Interviewer: The surface in question is a patchwork of loops, helix ends and short stretches of strand on a bacterial protein, the transposase IS110-like N-terminal domain-containing protein. The binder is an antibody Fv, with its heavy chain (HC) and light chain (LC) each numbered sequentially.

Target: MNFGPVAGIDVSKSFSDMCILSPDNQIFAQTKIYHDSTSMKHAEALLKKAADAFGSRPAVVMEATSHYHLSLFQFFSDCGYDVLVVNPLQSSSMKDFSI

Starting binder: VH: QVQLVQSGAEVKKPGSSVKVSCKSSGGTFKNQVISWVRQAPGQGLDWMGGIYVRNGKTAYAQKFQGRVTISADIFSNTAYMELNSLTSEDTAVYFCARNQPELSISALAVWGQGTTVTVSS VL: QSALTQPPAVSGTPGQRVTISCSGSDSNIGIGNVNWYQQFPGTAPKLLIYSNKNRPSVVPDRFSGSKSGTSASLAISGLQSEDEAEYYCAAAMAISAFPVFGGGTQLTVL

In silico complex, binder last:
């Protein structure tokens, strides 16, 4: 059960898709992250906009994929976000509960 | 300055219910997550549940599921916790606490003074 | 029944450094954040450390937090008699419905 906005990140080899949901489960913003510093900073700027709009920092959720998620995990963790990394089996099960 | 002020001590009989209030002043109440945490005499902290005031969504610890109801009233800036079917094992100090959501969703930054609930026959 | 294990007691003398451990699992500390609380007898807990290592501005810098793997640690350097209190770790997962507390550690200043 989430007590604030949530950013879901669908991690892949070439890029990742981020979707920021409001506390009411409506899409606030979406972007692609190409795993370079410029696009990751843009993604954080959207997280900050969501934090301003909803009065709380988004939780960041991503799936573990071989090694492609590691730079995203490190970046958002260093920025001070609460980050959850789930494996593919857990990710499939979590889709049954909500996002 | 942000404060949480709770209702006064209560003495209850087994089988009854108790409803504790927690009034928030300062900050934006709507953006807060209000948690309820109890502490039995000589024991540790035991999270009961919480509410995200903006949308009214609640979560409860498994051991209290079905006995506890948490609510909030935006117009009075007050959160409530109601615990049903009381037994002597529910004798404890009940705290409300809130986050500071611009820094951390989960950290309980501000705590009420506590409400002692005594359950005895 | 806490998912987070703390030693029941720790002691030190004034001026020393003490640490309080908090052991969890992949499903709490491993994927989440750790907060620390200080509680004096008869009072409400007070937030000491949030998001593993961050201090609220009112907390002296002799308090520090760290996290490694499935464990967390609170360190108190320059121990003072007023640090004698109960200390709790808590794990909070980004999407979990259940923040969890450790069992608490009584710090005695000898």
């Amino acid at each position: 059960m989430n007590f604030g906005p949530v950013a879901g990140i669908d991690v892949s080899k070439s890029f990742s898709d981020m979707c920021i949901l409001s506390p009411d489960n409506q899409i606030f913003a979406q972007t692609k992250i190409y795993h370079d510093s410029t696009s990751m900073k843009h993604a954080e700027a959207l997280l900050k906009k969501a934090a301003d709009a909803f009065g709380s920092r988004p939780a960041v959720v991503m799936e573990a994929t071989s090694h492609y998620h590691l730079s995203l995990f490190q970046f958002f963790s260093d920025c001070g976000y609460d980050v959850l990394v789930v494996n593919p089996l857990q990710s499939s099960s979590m889709k049954d509960f909500s996002i | 300055q942000v404060q949480l002020v709770q209702s006064g001590a209560e003495v209850k009989k087994p089988g009854s219910s108790v409803k504790v209030s927690c009034k928030s002043s300062g900050g934006t109440f709507k953006n807060q997550v209000i948690s309820w945490v109890r502490q039995a005499p000589g024991q540790g902290l035991d999270w009961m549940g919480g509410i995200y005031v903006r949308n009214g969504k609640t979560a409860y610890a498994q051991k209290f599921q079905g006995r506890v109801t948490i609510s909030a009233d935006i117009f009075s800036n007050t959160a409530y916790m109601e615990l049903n079917s009381l037994t002597s094992e529910d004798t404890a100090v009940y705290f409300c606490a809130r986050n500071q959501p611009e820094l951390s969703i989960s950290a309980l930054a501000v705590w009420g003074q506590g409400t002692t609930v005594t359950v005895s026959s | 029944q806490s998912a987070l294990t703390q030693p029941p007691a720790v002691s030190g003398t004034p001026g020393q450094r003490v640490t309080i451990s908090c052991s969890g699992s992949d499903s709490n500390i491993g994927i989440g954040n750790v907060n620390w609380y200080q509680q004096f007898p008869g009072t409400a807990p007070k937030l000491l450390i949030y998001s593993n290592k961050n201090r609220p501005s009112v907390v002296p810098d002799r308090f520090s937090g760290s996290k490694s793997g499935t464990s967390a640690s609170l360190a108190i350097s320059g121990l003072q008699s007023e640090d004698e209190a109960e200390y709790y770790c808590a794990a909070a997962m980004a999407i979990s419905a259940f923040p969890v507390f450790g069992g608490g550690t009584q710090l005695t200043v000898l």

How are variants judged?

Designer: Structures and binding outcomes alike are computed, not measured. Each variant is compared with the parent, the best design so far. The first parent is the starting binder, which has no reliably predicted placement on the target.

Interviewer: Is LC I95L/S96G predicted to bind more tightly than the parent?

Designer: No, predicted binding is weaker, so the parent stays. These CDR-L3 swaps move a side-chain branch and make the backbone more flexible. Neither design docks convincingly, so contacts cannot explain the decline.

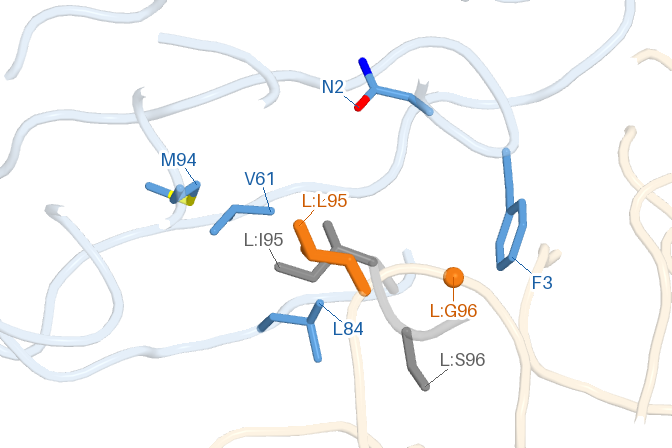
LC I95L/S96G near target Phe3, Leu84 and Met94, with old side chains gray, new ones orange and target residues blue. The close-ups each come from a single predicted structure, whose polar contacts are dashed; the text goes by what most predictions agree on, which may be fewer bonds.

Interviewer: Would dropping HC R54F/LC S96L mean missing a better binder?

Designer: No, drop it; modelled binding declines. Both swaps replace polar side chains with hydrophobic ones, in CDR-H2 and CDR-L3. The placement remains uncertain, and neither swap can be blamed alone.

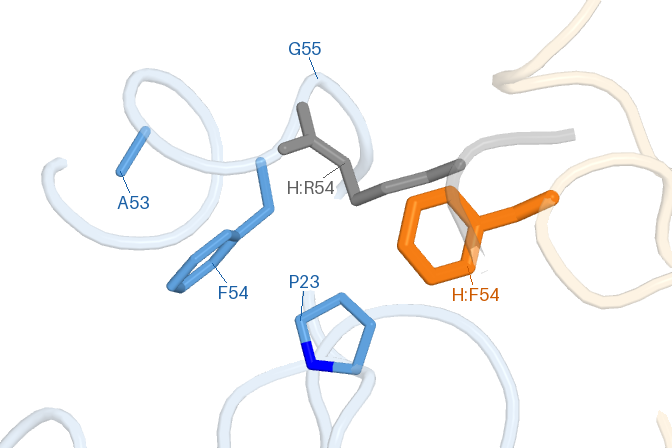
HC R54F with target Pro23, Ala53, Phe54 and Gly55.

Interviewer: What's the news on HC N55F?

Designer: Good news: predicted binding rises, and this becomes the parent. The antibody now has a credible placement, with HC Phe55 in CDR-H2 resting against target Pro23, Asp24 and Phe54. An aromatic ring probably suits the proline and phenylalanine surfaces better than a small polar amide does.

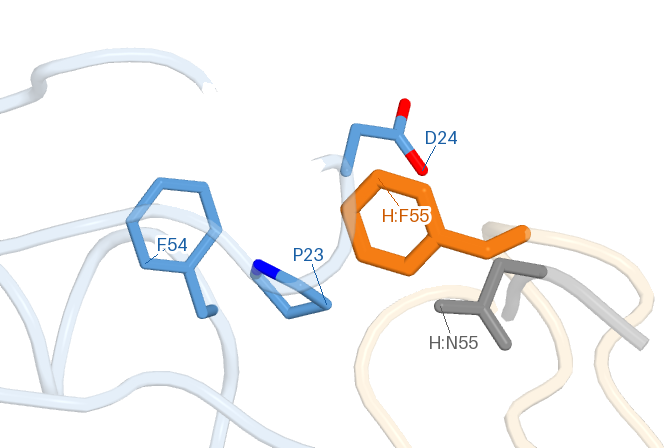
HC N55F with target Pro23, Asp24 and Phe54.

Interviewer: Is HC I105Y a better binder than the parent?

Designer: No, it is predicted to be far poorer. In the parent, HC Ile105 in CDR-H3 lies against target Phe3 and Ser56. With tyrosine, the antibody has no dependable placement. The longer, rigid ring may fit poorly where a compact branched chain sits, so isoleucine stays.

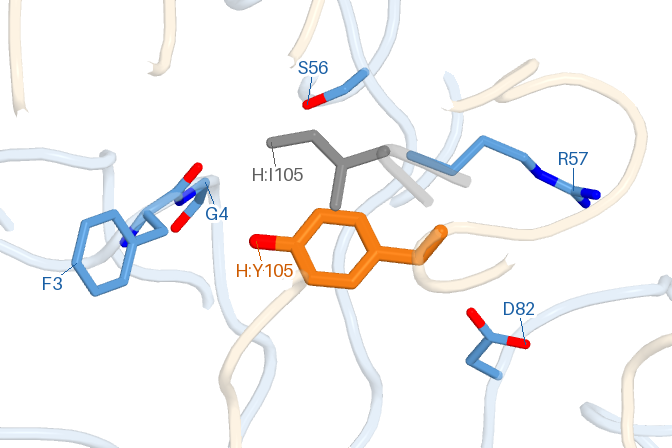
HC I105Y with target Phe3, Gly4, Ser56, Arg57 and Asp82.

Interviewer: Is binding enhanced by LC F98I?

Designer: No, computed binding is greatly diminished, and the docking becomes uncertain. LC Phe98 in CDR-L3 has no consistent target contact in the parent, so contacts do not explain this. The ring, which is retained, may support the neighbouring loops.

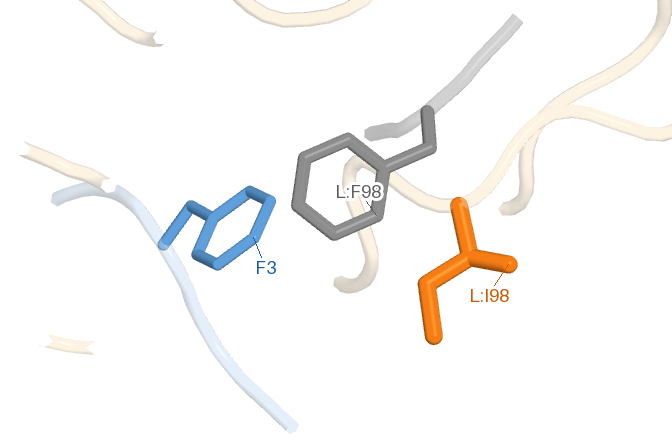
LC F98I with target Phe3.

Interviewer: How would you tag HC R54E: better, worse or tie?

Designer: Worse, by a large predicted margin. HC Arg54 hydrogen-bonds to the backbone of target Ala53 and leans on target Phe54, at the end of a helix. Glutamate is shorter, opposite in charge and unable to donate that bond, which could explain why no clear binding mode survives. Arginine stays.

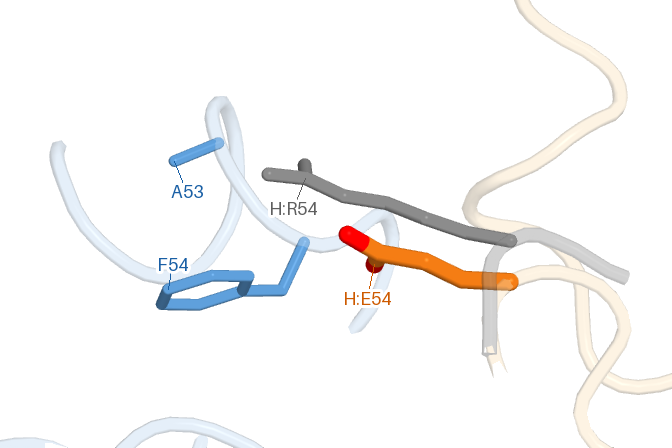
HC R54E, laid onto the parent's pose, with target Ala53 and Phe54.

Interviewer: Does LC F98L bind more tightly than the parent?

Designer: No, binding is expected to be weaker, and the placement is again unreliable. There is still no steady parental contact whose loss explains it. Since neither leucine nor isoleucine substitutes for the ring, hydrophobicity alone seems insufficient here.

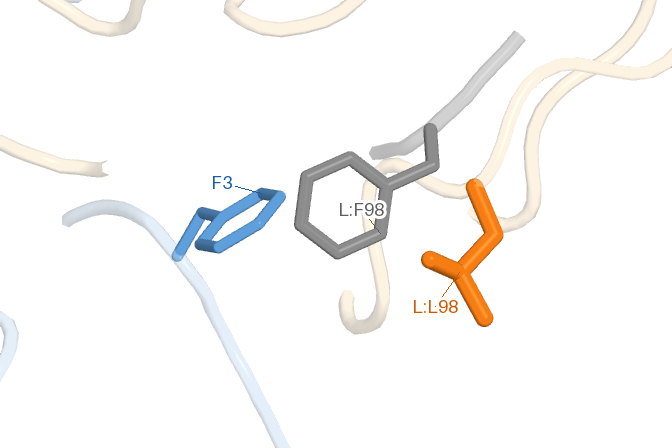
LC F98L with target Phe3.

Interviewer: Would leaving out HC K57F cost us a better binder?

Designer: No, leave it out; predicted binding falls steeply. HC Lys57 in CDR-H2 hydrogen-bonds to the backbone of target Asn2, Phe3 and Pro23, and also lies along Phe3. Phenylalanine has no side-chain donor for those carbonyls, a plausible reason why the variant finds no settled position.

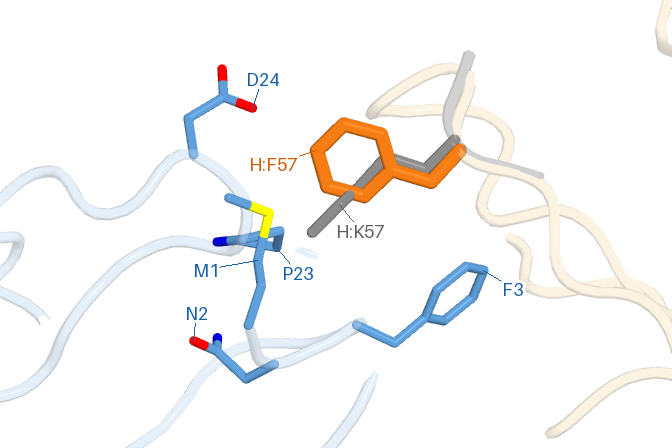
HC K57F, laid onto the parent's pose, with target Asn2, Phe3 and Pro23.

Interviewer: And the news on HC L103Y?

Designer: Good: modelled binding rises, making this the parent. Either residue at this CDR-H3 position forms a backbone-to-backbone hydrogen bond with target Arg57, so local contacts do not explain the gain. Elsewhere, HC Asn31 gains a bond to the backbone of target Ala53. Meanwhile HC Tyr52 leaves target Gly4, HC Phe55 leaves target Phe54, and HC Lys57 loses its bond to target Asn2. The effect may be an indirect shift in seating.

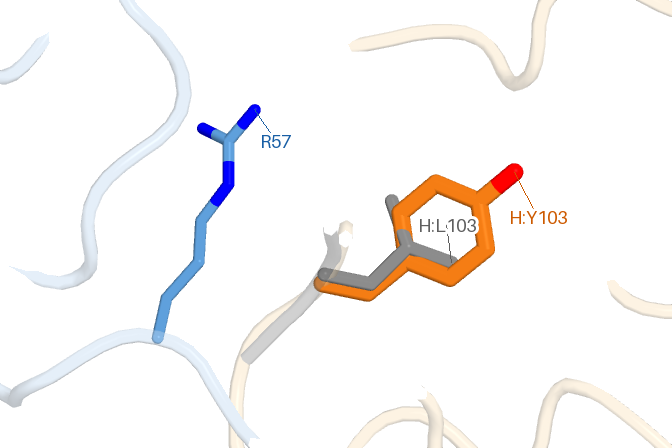
HC L103Y with target Arg57.

Interviewer: Is the HC K57Y version a better binder than this parent?

Designer: No, it is a much poorer one in the prediction, with no trustworthy docking. HC Lys57 now nestles against target Met1, Asn2 and Phe3. Tyrosine fares badly despite its hydroxyl, as phenylalanine does, suggesting that the site prefers lysine's flexibility, its charge or both.

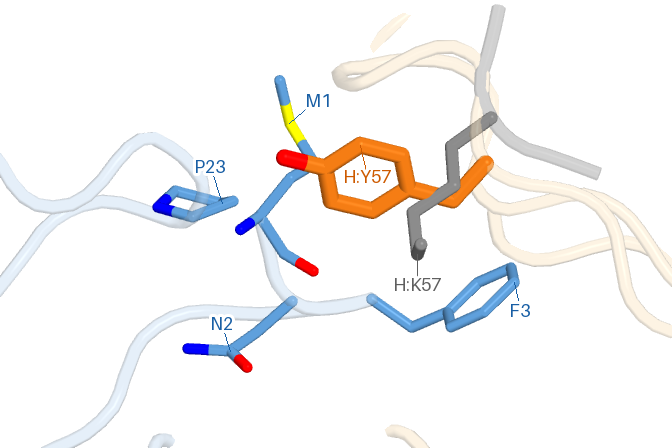
HC K57Y, laid onto the parent's pose, with target Met1, Asn2, Phe3 and Pro23.

Interviewer: Does LC A97P enhance binding?

Designer: Yes, predicted binding is greatly enhanced, and the swap is carried forward. Alanine and proline both touch target Phe3, but LC Lys53 now reaches target Asp78 and LC Ala94 reaches target Asp82. Proline restricts the backbone and offers more nonpolar surface, so it may hold CDR-L3 in a shape that seats the light chain better.

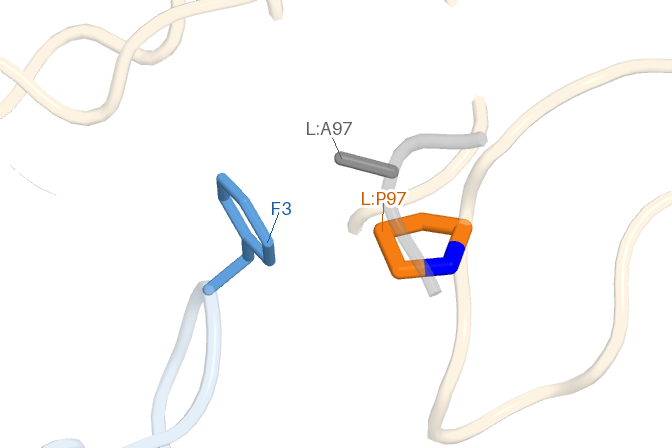
LC A97P with target Phe3.

Interviewer: Better, worse or tie for the reversal, HC Y103L?

Designer: Worse, as computed, so tyrosine stays. The backbone bond to target Arg57 persists. HC Pro101 gains its own backbone bond to that arginine but leaves target Ala51, HC Asn99 leaves target Ser56, and LC Phe98 meets target Ile99. Tyrosine is thus favored with or without LC Pro97, though these mixed changes do not show why.

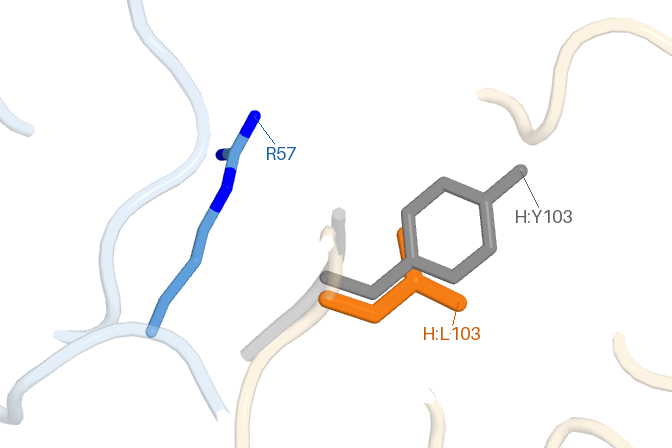
HC Y103L with target Arg57.

Interviewer: Is HC S104T expected to bind more tightly?

Designer: Yes, it is predicted to bind more tightly and becomes the parent. HC Ser104 in CDR-H3 touches and hydrogen-bonds to target Asp82, whereas threonine rests against both target Tyr81 and Asp82 without that bond. HC Ser106 also loses a bond to Asp82, while HC Lys57 and HC Asn99 lose their packing with target Asn2 and Ser56, respectively. Packing by the added methyl may compensate, but the contacts explain this only partly.

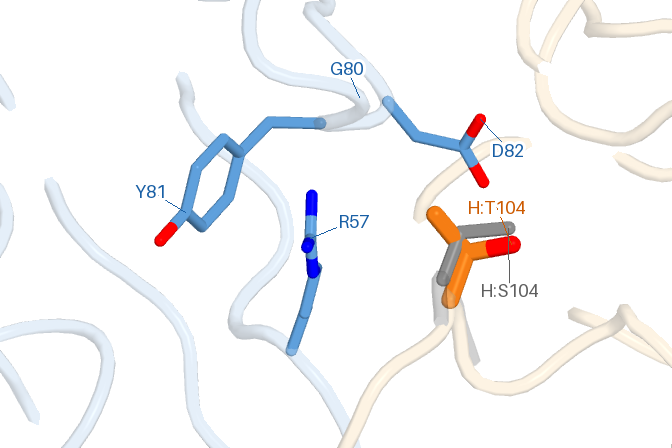
HC S104T with target Arg57, Gly80, Tyr81 and Asp82.

Interviewer: Would skipping HC E102D/I105Y mean missing a better binder?

Designer: No, skip it; modelled binding declines sharply. HC Asp102 keeps the glutamate's backbone hydrogen bond to target Arg57. HC Tyr105 still touches target Phe3 but trades Ser56 for Gly4. HC Val33 gains contact with target Phe3 as LC Phe98 loses it, HC Thr104 leaves target Tyr81, and LC Lys53 leaves target Ser77. Tyrosine is suspect given its earlier result alone, but the aspartate's share is unknown.

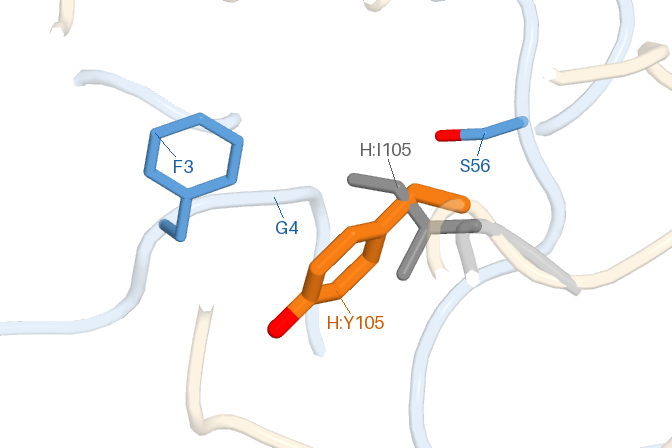
HC I105Y with target Phe3, Gly4 and Ser56.

Interviewer: What news does HC N99R/T104S bring?

Designer: Good news: predicted binding rises, and both swaps are kept. In CDR-H3, HC Asn99 bonds to the backbone of target Gly55, whereas the longer arginine bonds to the backbone of target Phe3 and lies against Ser56. HC Ser104 recovers its bond to target Asp82 and gives up Tyr81. HC Ile105 moves off target Phe3 onto Gly4 and Ala59, HC Tyr52 regains target Gly4, and LC Lys53 leaves target Ser77. Arginine's reach plausibly helps, since threonine outranks serine in the earlier comparison, but this gain belongs to the pair.

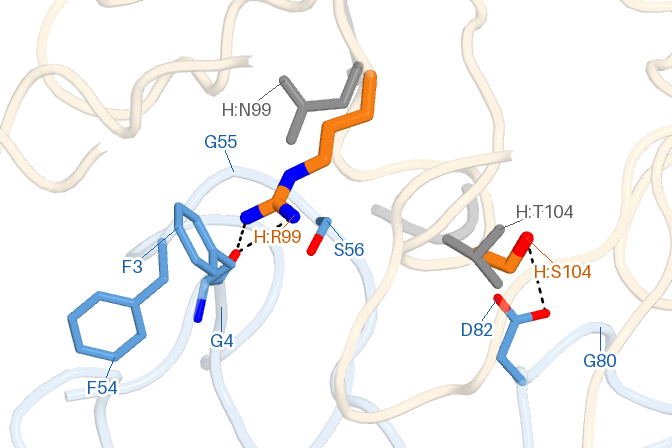
HC N99R/T104S with target Phe3, Gly55, Ser56 and Asp82.

Interviewer: Which design is best overall?

Designer: That last variant, which differs from the start by HC N55F/N99R/L103Y and LC A97P. It is predicted to bind far better than the start, with a confidently modelled interface.

Final binder: VH: QVQLVQSGAEVKKPGSSVKVSCKSSGGTFKNQVISWVRQAPGQGLDWMGGIYVRFGKTAYAQKFQGRVTISADIFSNTAYMELNSLTSEDTAVYFCARRQPEYSISALAVWGQGTTVTVSS VL: QSALTQPPAVSGTPGQRVTISCSGSDSNIGIGNVNWYQQFPGTAPKLLIYSNKNRPSVVPDRFSGSKSGTSASLAISGLQSEDEAEYYCAAAMAISPFPVFGGGTQLTVL

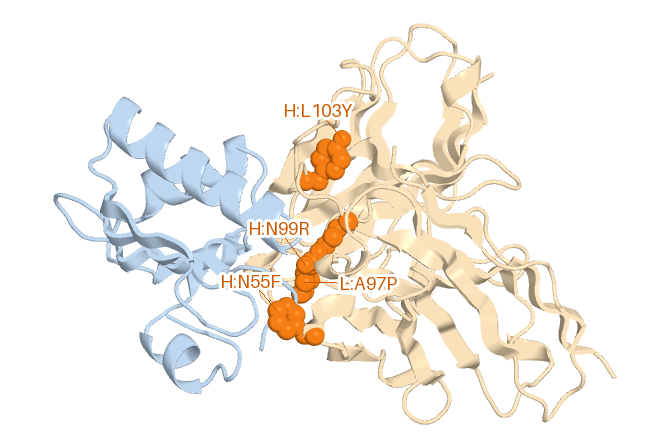
The whole final complex, with the target pale blue, the binder pale orange and side chains that differ from the start as orange spheres.

Interviewer: What does this target want from a binder?

Designer: The predictions favor nonpolar packing around target Phe3 and Pro23, supplied by aromatic rings at HC 52, HC 55 and LC 98 and by proline at LC 97. Beside these, they favor long, flexible, positively charged side chains: HC Arg54 against target Phe54, HC Lys57 along the target's N-terminus and, as part of a paired swap, HC Arg99 donating to the backbone of target Phe3.

In CDR-H3, the backbone of HC 102 and 103 holds target Arg57, with tyrosine preferred over leucine at 103. Small hydroxyl-bearing residues at HC 104 and 106 meet target Asp82, with a compact isoleucine between them. The light chain extends the modelled interface through a salt bridge from LC Lys53 to target Asp78, and through LC Met93 and Ile95 against target Leu84, though no single swap tests these.

The predictions argue against phenylalanine or tyrosine at HC 57, tyrosine at HC 105, glutamate at HC 54, and leucine or isoleucine in place of the ring at LC 98.